The starting design is a 93-residue helical minibinder that rests mainly through its third and fourth helices on the target, a bacterial MPN domain-containing protein.

Starting design: RRRRRRRRRRRRRRRRLLRRYSPELERIIRRRPPGLSDEDADILLRLADAMVRSASEEQIFRYLTDLESFLDALAAGDPTARRYLRRRAGRVR

Target: MLNKDALEKIYNHSLQGYPNECCGIVTGDEMGITIVHKCRNIQDELHKKDPERYSRDARTAYHIDPKEMLNIFKDAEKKGLKVIAFYHSHPDHAAYFSQEDVDLAMFGDEPSYPDAEYIVISVFNGRVNEVTSFKWDESKKCFQKRIII

Co-folded model of the target and the binder:
Amino acid sequence: MLNKDALEKIYNHSLQGYPNECCGIVTGDEMGITIVHKCRNIQDELHKKDPERYSRDARTAYHIDPKEMLNIFKDAEKKGLKVIAFYHSHPDHAAYFSQEDVDLAMFGDEPSYPDAEYIVISVFNGRVNEVTSFKWDESKKCFQKRIII
Amino acid sequence: RRRRRRRRRRRRRRRRLLRRYSPELERIIRRRPPGLSDEDADILLRLADAMVRSASEEQIFRYLTDLESFLDALAAGDPTARRYLRRRAGRVR
Repeated sequence: MLNKDALEKIYNHSLQGYPNECCGIVTGDEMGITIVHKCRNIQDELHKKDPERYSRDARTAYHIDPKEMLNIFKDAEKKGLKVIAFYHSHPDHAAYFSQEDVDLAMFGDEPSYPDAEYIVISVFNGRVNEVTSFKWDESKKCFQKRIII
Repeated sequence: RRRRRRRRRRRRRRRRLLRRYSPELERIIRRRPPGLSDEDADILLRLADAMVRSASEEQIFRYLTDLESFLDALAAGDPTARRYLRRRAGRVR
């Protein structure tokens, strides 16, 4: 579970992004070091470039900038850290993990990041409404929900 | 000989599928810049094939967009980008 300072950065990022979905990556280690990387949501750019393939804009979908993601992975390796969480916000919707969210977390039938948490932040009217964490359970072959707020 | 014909047929099919979903990535793999090894190109084709078999069409486009974004790093010999791709390829074997 992420510490209070990391969660506050994530909440502030989700408020700053409203009414668009925000997204990011958290890296850390077993000693409690935690770094929140606020990422660009490039969904609007994808939607404008190819609306047939990317039918939704940034208000209801997110896509972490892949170049930024790679740079975050390089930073984590340099510092001896690993990816411990991904997060994204749901403006004006509950903090659920949709089938689309599951599909994005998976590669075929296997999770892309089996040890990471996926944190969803529900934001209504400039306020954090609900925060939920989802993590892959290998024995049950599904994501398990845990309420943070 | 049967094994060679099967491998060539799978490679042709994979390239055809990749061309449907990401013409840019297929073009780069086909022309193969100096930094993109034959092994990396084969990994990209296997990943595209695995995604087509098990993913929705929108999910396929999103994954291939990510792979396109990593091409410059792969061509530069970036070990982090290569480890990322190989880890994913190993999971679909």

On the binder's third helix, Arg62 and Asp66 hydrogen-bond to target His63. The fourth helix lies along target Leu70, Phe73 and Glu77, while side chains from three helices gather around target Phe107. None of these binders was made or tested; all structures and outcomes are computed.

Problem. Predict the effect of serine 54 to arginine and threonine 65 to valine on complex formation.

Solution. Complex formation is predicted to be strongly favoured. Thr65 hydrogen-bonds to target Tyr54, whereas the similarly sized but nonpolar valine nestles against target Leu46, Tyr54 and His63. Arg54 rests on target Gly108, which serine only grazes. Either could supply the gain, and both are carried forward.

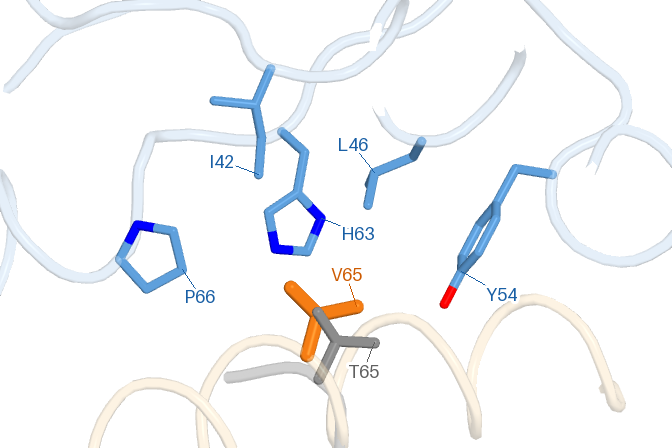
Threonine 65 to valine, with the old side chain gray, the new one orange, and target residues including Leu46, Tyr54 and His63 blue. Each close-up shows one of several predicted models, with close polar atoms joined by dashes; the description keeps to bonds found in a majority of the models.

Problem. Predict how isoleucine 28 to lysine and alanine 50 to histidine shift affinity from the best design so far.

Solution. Upward; affinity is predicted to rise. Unlike alanine, His50 reaches target Phe107, lying against it and hydrogen-bonding to its backbone. Position 28 makes no lasting contact either way, so histidine is the likelier cause. Both replacements are kept.

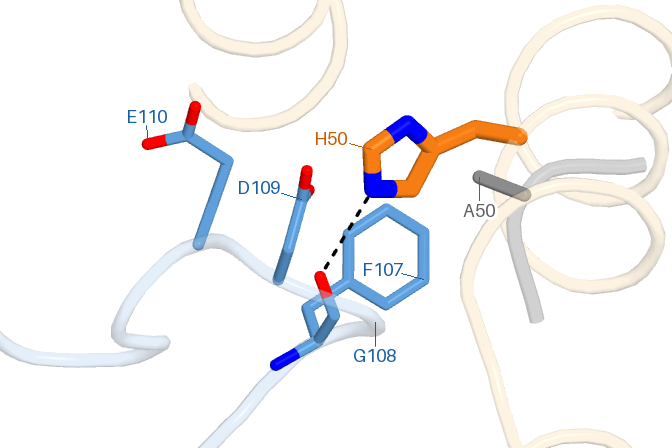
Alanine 50 to histidine, beside target Phe107 through Glu110.

Problem. Assume arginine 62 to glutamine and alanine 81 to isoleucine are introduced. Is binding predicted to drop, rise or hold?

Solution. It is predicted to drop sharply, with no reliable placement of the binder. Arg62 hydrogen-bonds to target Gln43, His63 and the Tyr62 backbone, a network the shorter glutamine may not span. Isoleucine could also crowd target Leu70, which Ala81 touches.

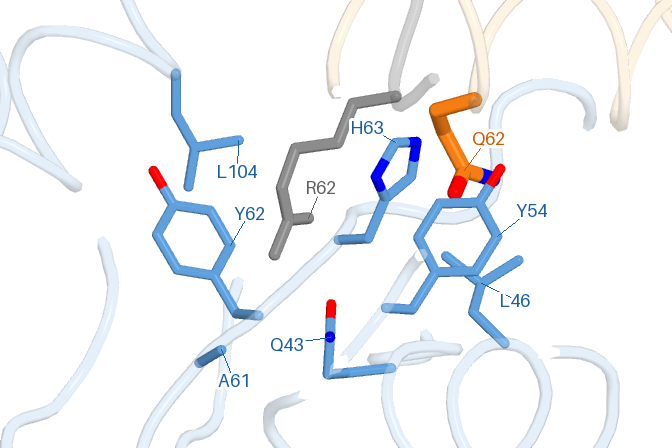
Arginine 62 to glutamine, overlaid on the earlier pose near target Gln43, Tyr62 and His63.

Problem. Tell me whether alanine 55 to phenylalanine and aspartate 78 to tryptophan affect binding.

Solution. They seem to: predicted binding weakens greatly, and the pose is uncertain. Ala55 skims target Gly108, and Asp78 forms a salt bridge with target Lys74. Both sit in binder loops, where a bulky ring may fit poorly.

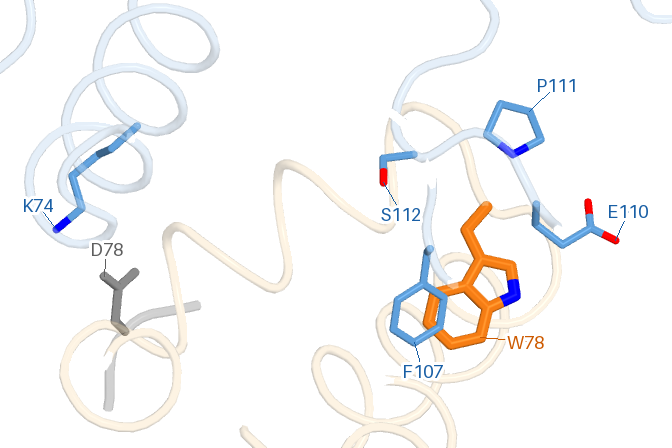
Aspartate 78 to tryptophan, overlaid on the earlier pose with target Lys74 and Phe107.

Problem. Predict the effect of serine 69 to tryptophan and threonine 80 to phenylalanine on complex formation.

Solution. It is predicted to be about unchanged. Trp69 adds contact with target Lys67 and Phe80 with target Leu70, but threonine's hydrogen bond to target Glu77 goes. Gains and losses may cancel, and neither replacement is kept.

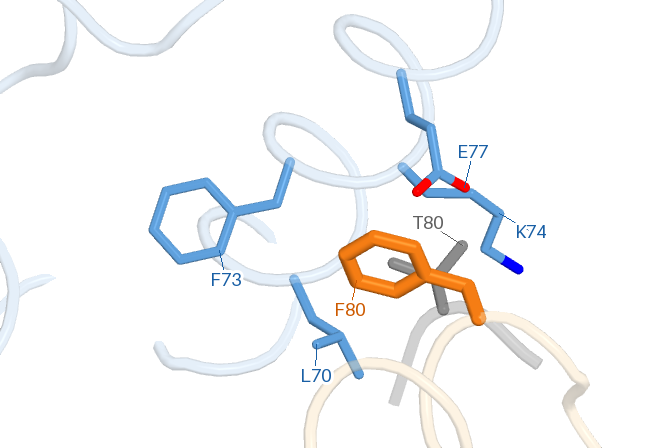
Threonine 80 to phenylalanine, among target Leu70, Phe73, Lys74 and Glu77.

Problem. In which direction do serine 69 to alanine and aspartate 78 to serine shift affinity?

Solution. Upward; affinity is expected to rise. Ala69 touches target Lys67 as well as Pro66, and alanine generally suits a helix. Ser78 gives up the salt bridge to target Lys74, which thus appears dispensable, while Glu24 gains one with target Arg53. This variant becomes the best design so far.

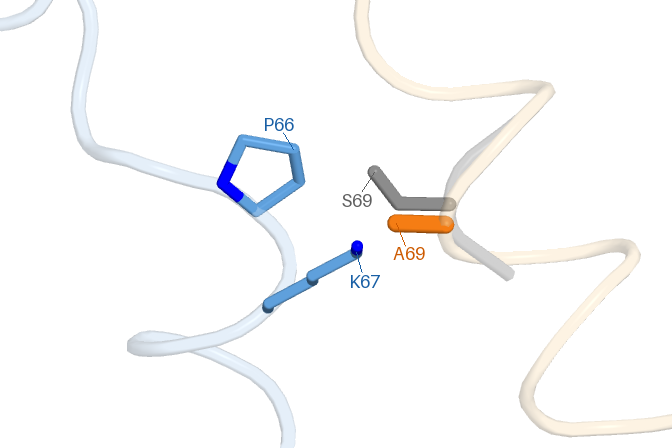
Serine 69 to alanine, beside target Pro66 and Lys67.

Problem. Assume glutamate 39 to arginine and tyrosine 84 to alanine are introduced. Is binding predicted to change?

Solution. Yes, it is predicted to fall steeply, leaving no dependable pose. Tyr84 lies against target Phe73 and Tyr113 and hydrogen-bonds to the latter. Since Glu39 has no stable target partner, losing tyrosine's ring and hydroxyl is the likelier cause.

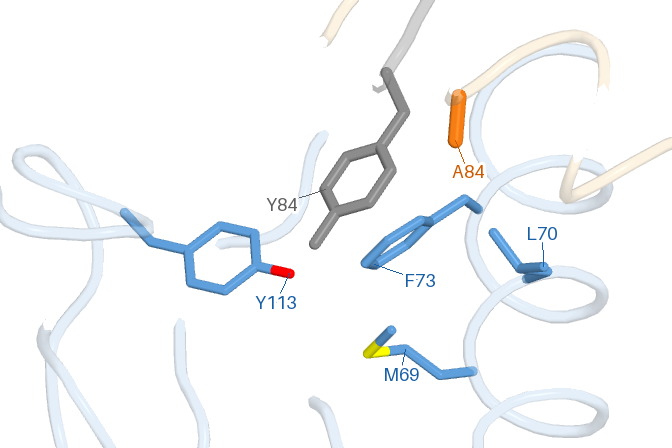
Tyrosine 84 to alanine, overlaid on the earlier pose near target Phe73 and Tyr113.

Problem. Tell me whether tyrosine 21 to phenylalanine and methionine 51 to leucine affect binding.

Solution. They seem to: modelled binding weakens. Position 21 loses a faint contact with target Arg53, while leucine still meets target Phe107 as methionine does. These small differences do not clearly explain the result.

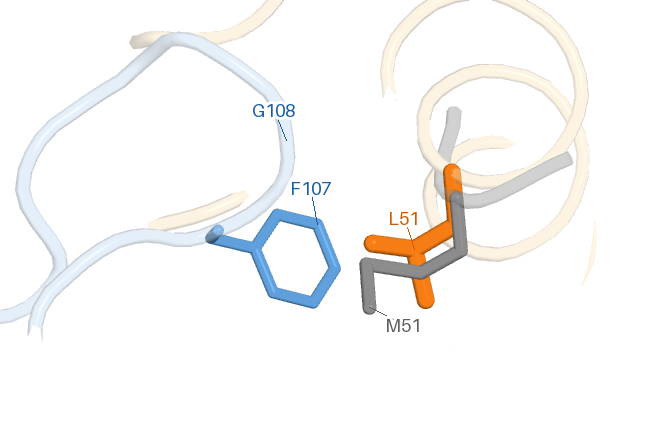
Methionine 51 to leucine, beside target Phe107 and Gly108.

Problem. Predict the effect of alanine 55 to glycine and arginine 62 to asparagine on complex formation.

Solution. It is predicted to be strongly disfavoured, with no trustworthy arrangement. Asparagine is probably too short to reproduce arginine's bonds to target Tyr62 and His63, and glycine may loosen the binder loop near target Gly108.

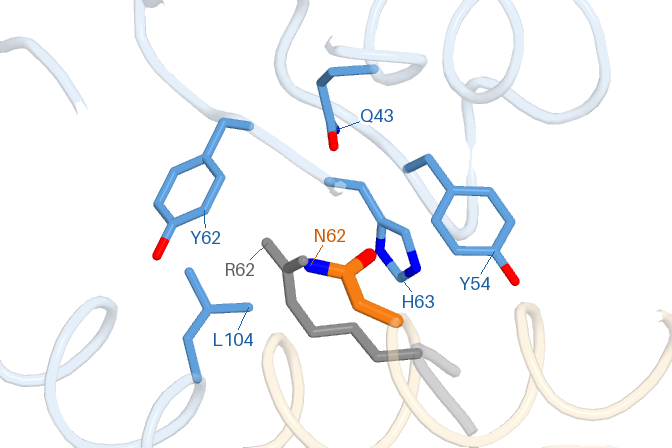
Arginine 62 to asparagine, overlaid on the earlier pose near target Tyr62, His63 and Leu104.

Problem. Predict the direction in which arginine 4 to leucine and glutamate 58 to glutamine shift affinity.

Solution. Downward; computed affinity drops. Position 4 has no persistent target contact, and position 58 only brushes target Arg53 before and after. The contacts leave this loss unexplained.

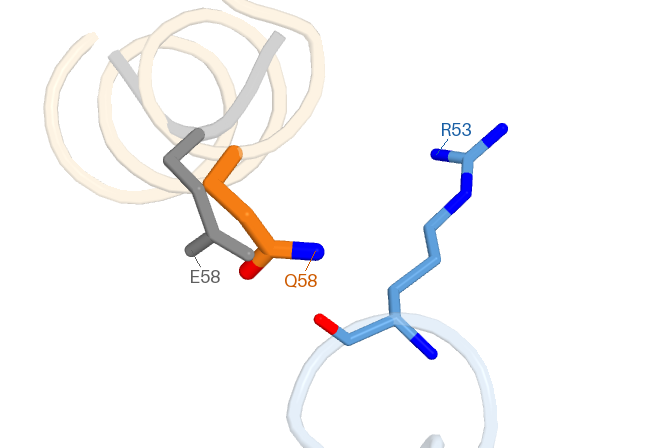
Glutamate 58 to glutamine, near target Arg53.

Problem. Assume serine 56 to threonine and tyrosine 84 to alanine are introduced. Is binding predicted to rise, hold or drop?

Solution. It is predicted to drop greatly, and the binder's position is unresolved. Ser56 scarcely meets target Asp103. A repeated loss with a different companion strengthens the inference that Tyr84's hold on target Phe73 and Tyr113 matters.

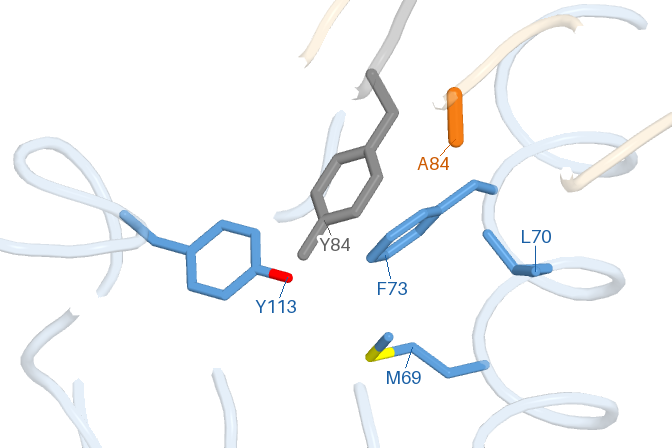
Tyrosine 84 to alanine, overlaid on the earlier pose with target Met69, Leu70, Phe73 and Tyr113.

Problem. Tell me whether glutamate 24 to aspartate and valine 65 to alanine affect binding.

Solution. They seem to: predicted binding is much weaker. Asp24 keeps the charge but loses the salt bridge to target Arg53. Ala65 gives up valine's close fit with target Leu46, Tyr54 and His63. Either side chain may simply be too short.

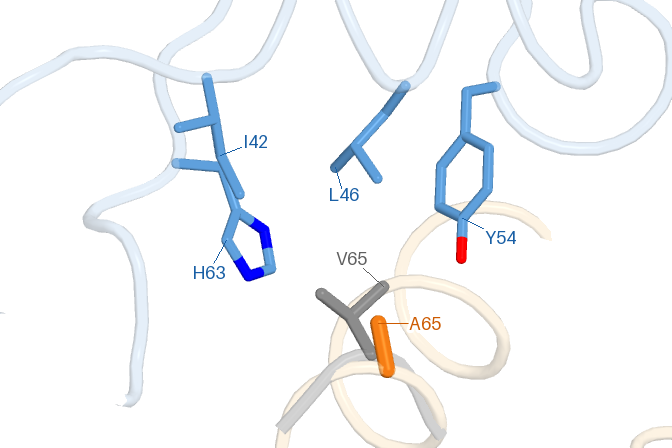
Valine 65 to alanine, among target Ile42, Leu46, Tyr54 and His63.

Problem. Predict the effect of leucine 47 to alanine and alanine 81 to isoleucine on complex formation.

Solution. It is predicted to be heavily disfavoured. Ala47 hardly reaches target Phe107, leucine's partner, while Ile81 makes fuller contact with target Leu70. The binder shifts, losing His50's hydrogen bond and Tyr84's contact with target Phe73. A gap at 47 or a wedge at 81 could be responsible.

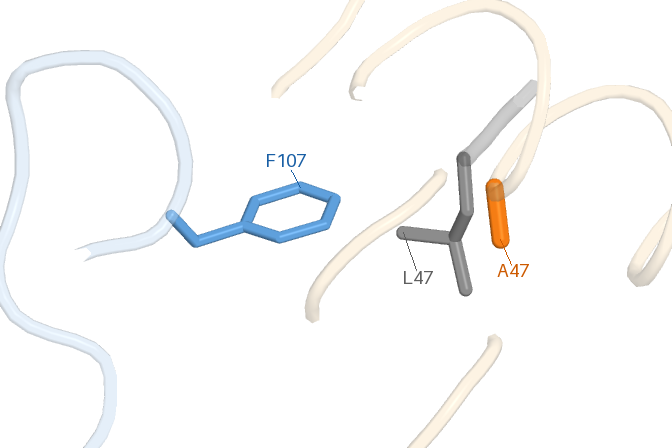
Leucine 47 to alanine, beside target Phe107.

Problem. Which way do serine 56 to alanine and arginine 62 to isoleucine shift affinity?

Solution. Far downward in the prediction, with no convincing pose. Isoleucine's side chain cannot form arginine's hydrogen bonds to target Tyr62 and His63, probably a greater loss than Ser56's glancing contact with target Asp103.

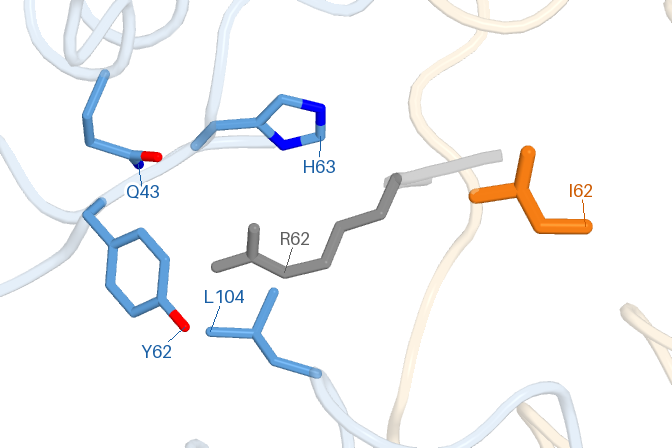
Arginine 62 to isoleucine, overlaid on the earlier pose near target Tyr62, His63 and Leu104.

Problem. Assume glutamate 24 to lysine and leucine 47 to glutamate are introduced. Is binding predicted to change?

Solution. Yes, it is predicted to fall sharply. Reversing the charge at 24 removes the salt bridge to target Arg53. Glu47 still touches target Phe107, but a carboxylate presumably suits that nonpolar ring less well than leucine does.

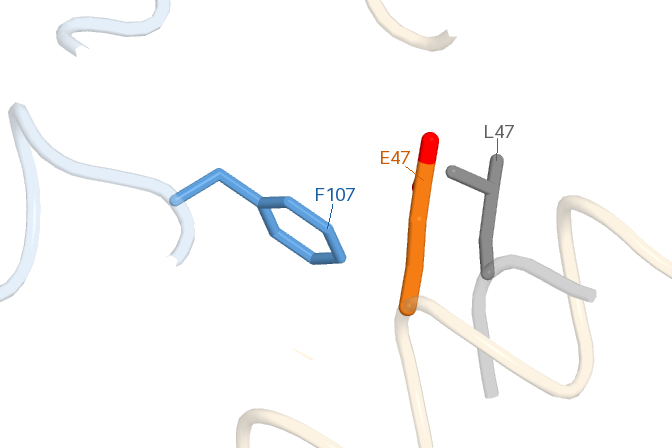
Leucine 47 to glutamate, beside target Phe107.

Problem. Tell me whether arginine 62 to glutamate and aspartate 72 to asparagine affect binding.

Solution. They seem to: modelled binding weakens greatly, and no clear pose emerges. Asp72 only grazes target Lys67, so suspicion falls on Glu62, which is shorter than arginine, oppositely charged and unable to donate its hydrogen bonds.

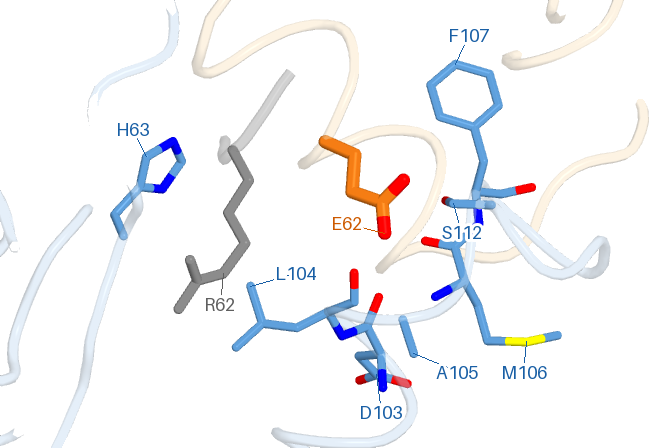
Arginine 62 to glutamate, overlaid on the earlier pose with target His63, Asp103 and Leu104.

Problem. Predict the effect of glutamate 58 to methionine and alanine 81 to leucine on complex formation.

Solution. It is predicted to be strongly disfavoured, and the binder cannot be placed reliably. Glu58 and Ala81 only skim target Arg53 and Leu70, respectively, so lost contacts explain little. Crowding at 81 would fit the isoleucine variants too, though none isolates it.

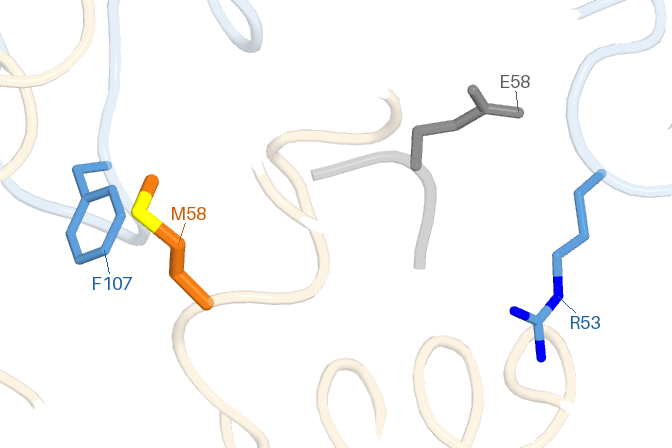
Glutamate 58 to methionine, overlaid on the earlier pose with target Arg53 and Phe107.

The best design overall carries Lys28, His50, Arg54, Val65, Ala69 and Ser78, and is predicted to bind far better than the starting design.

Final design: RRRRRRRRRRRRRRRRLLRRYSPELERKIRRRPPGLSDEDADILLRLADHMVRRASEEQIFRYLVDLEAFLDALAAGSPTARRYLRRRAGRVR

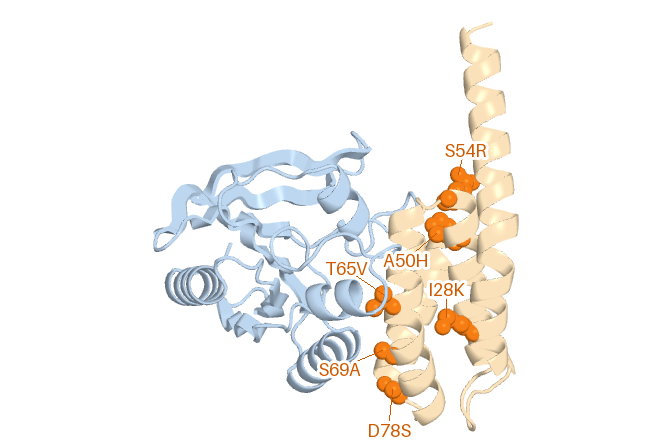
The final complex, with the target pale blue, the binder pale orange and the replaced side chains as orange spheres.

Because the replacements come in pairs, preferences at single positions remain inferences. The predictions favour a long hydrogen-bond donor, Arg62, at target Tyr62 and His63, with a compact nonpolar Val65 against target Leu46 and Tyr54. They favour Leu47, Met51 and hydrogen-bonding His50 around target Phe107, and an aromatic Tyr84 against target Phe73 and Tyr113. Long charged side chains complete the interface, Glu24 pairing with target Arg53 and Arg54 with target Asp109, while small residues suffice at 69 and 78. The predictions argue against replacing Arg62, trimming 47, 65 or 84 to alanine, placing a charge at 47, shortening or reversing Glu24, and enlarging Ala81.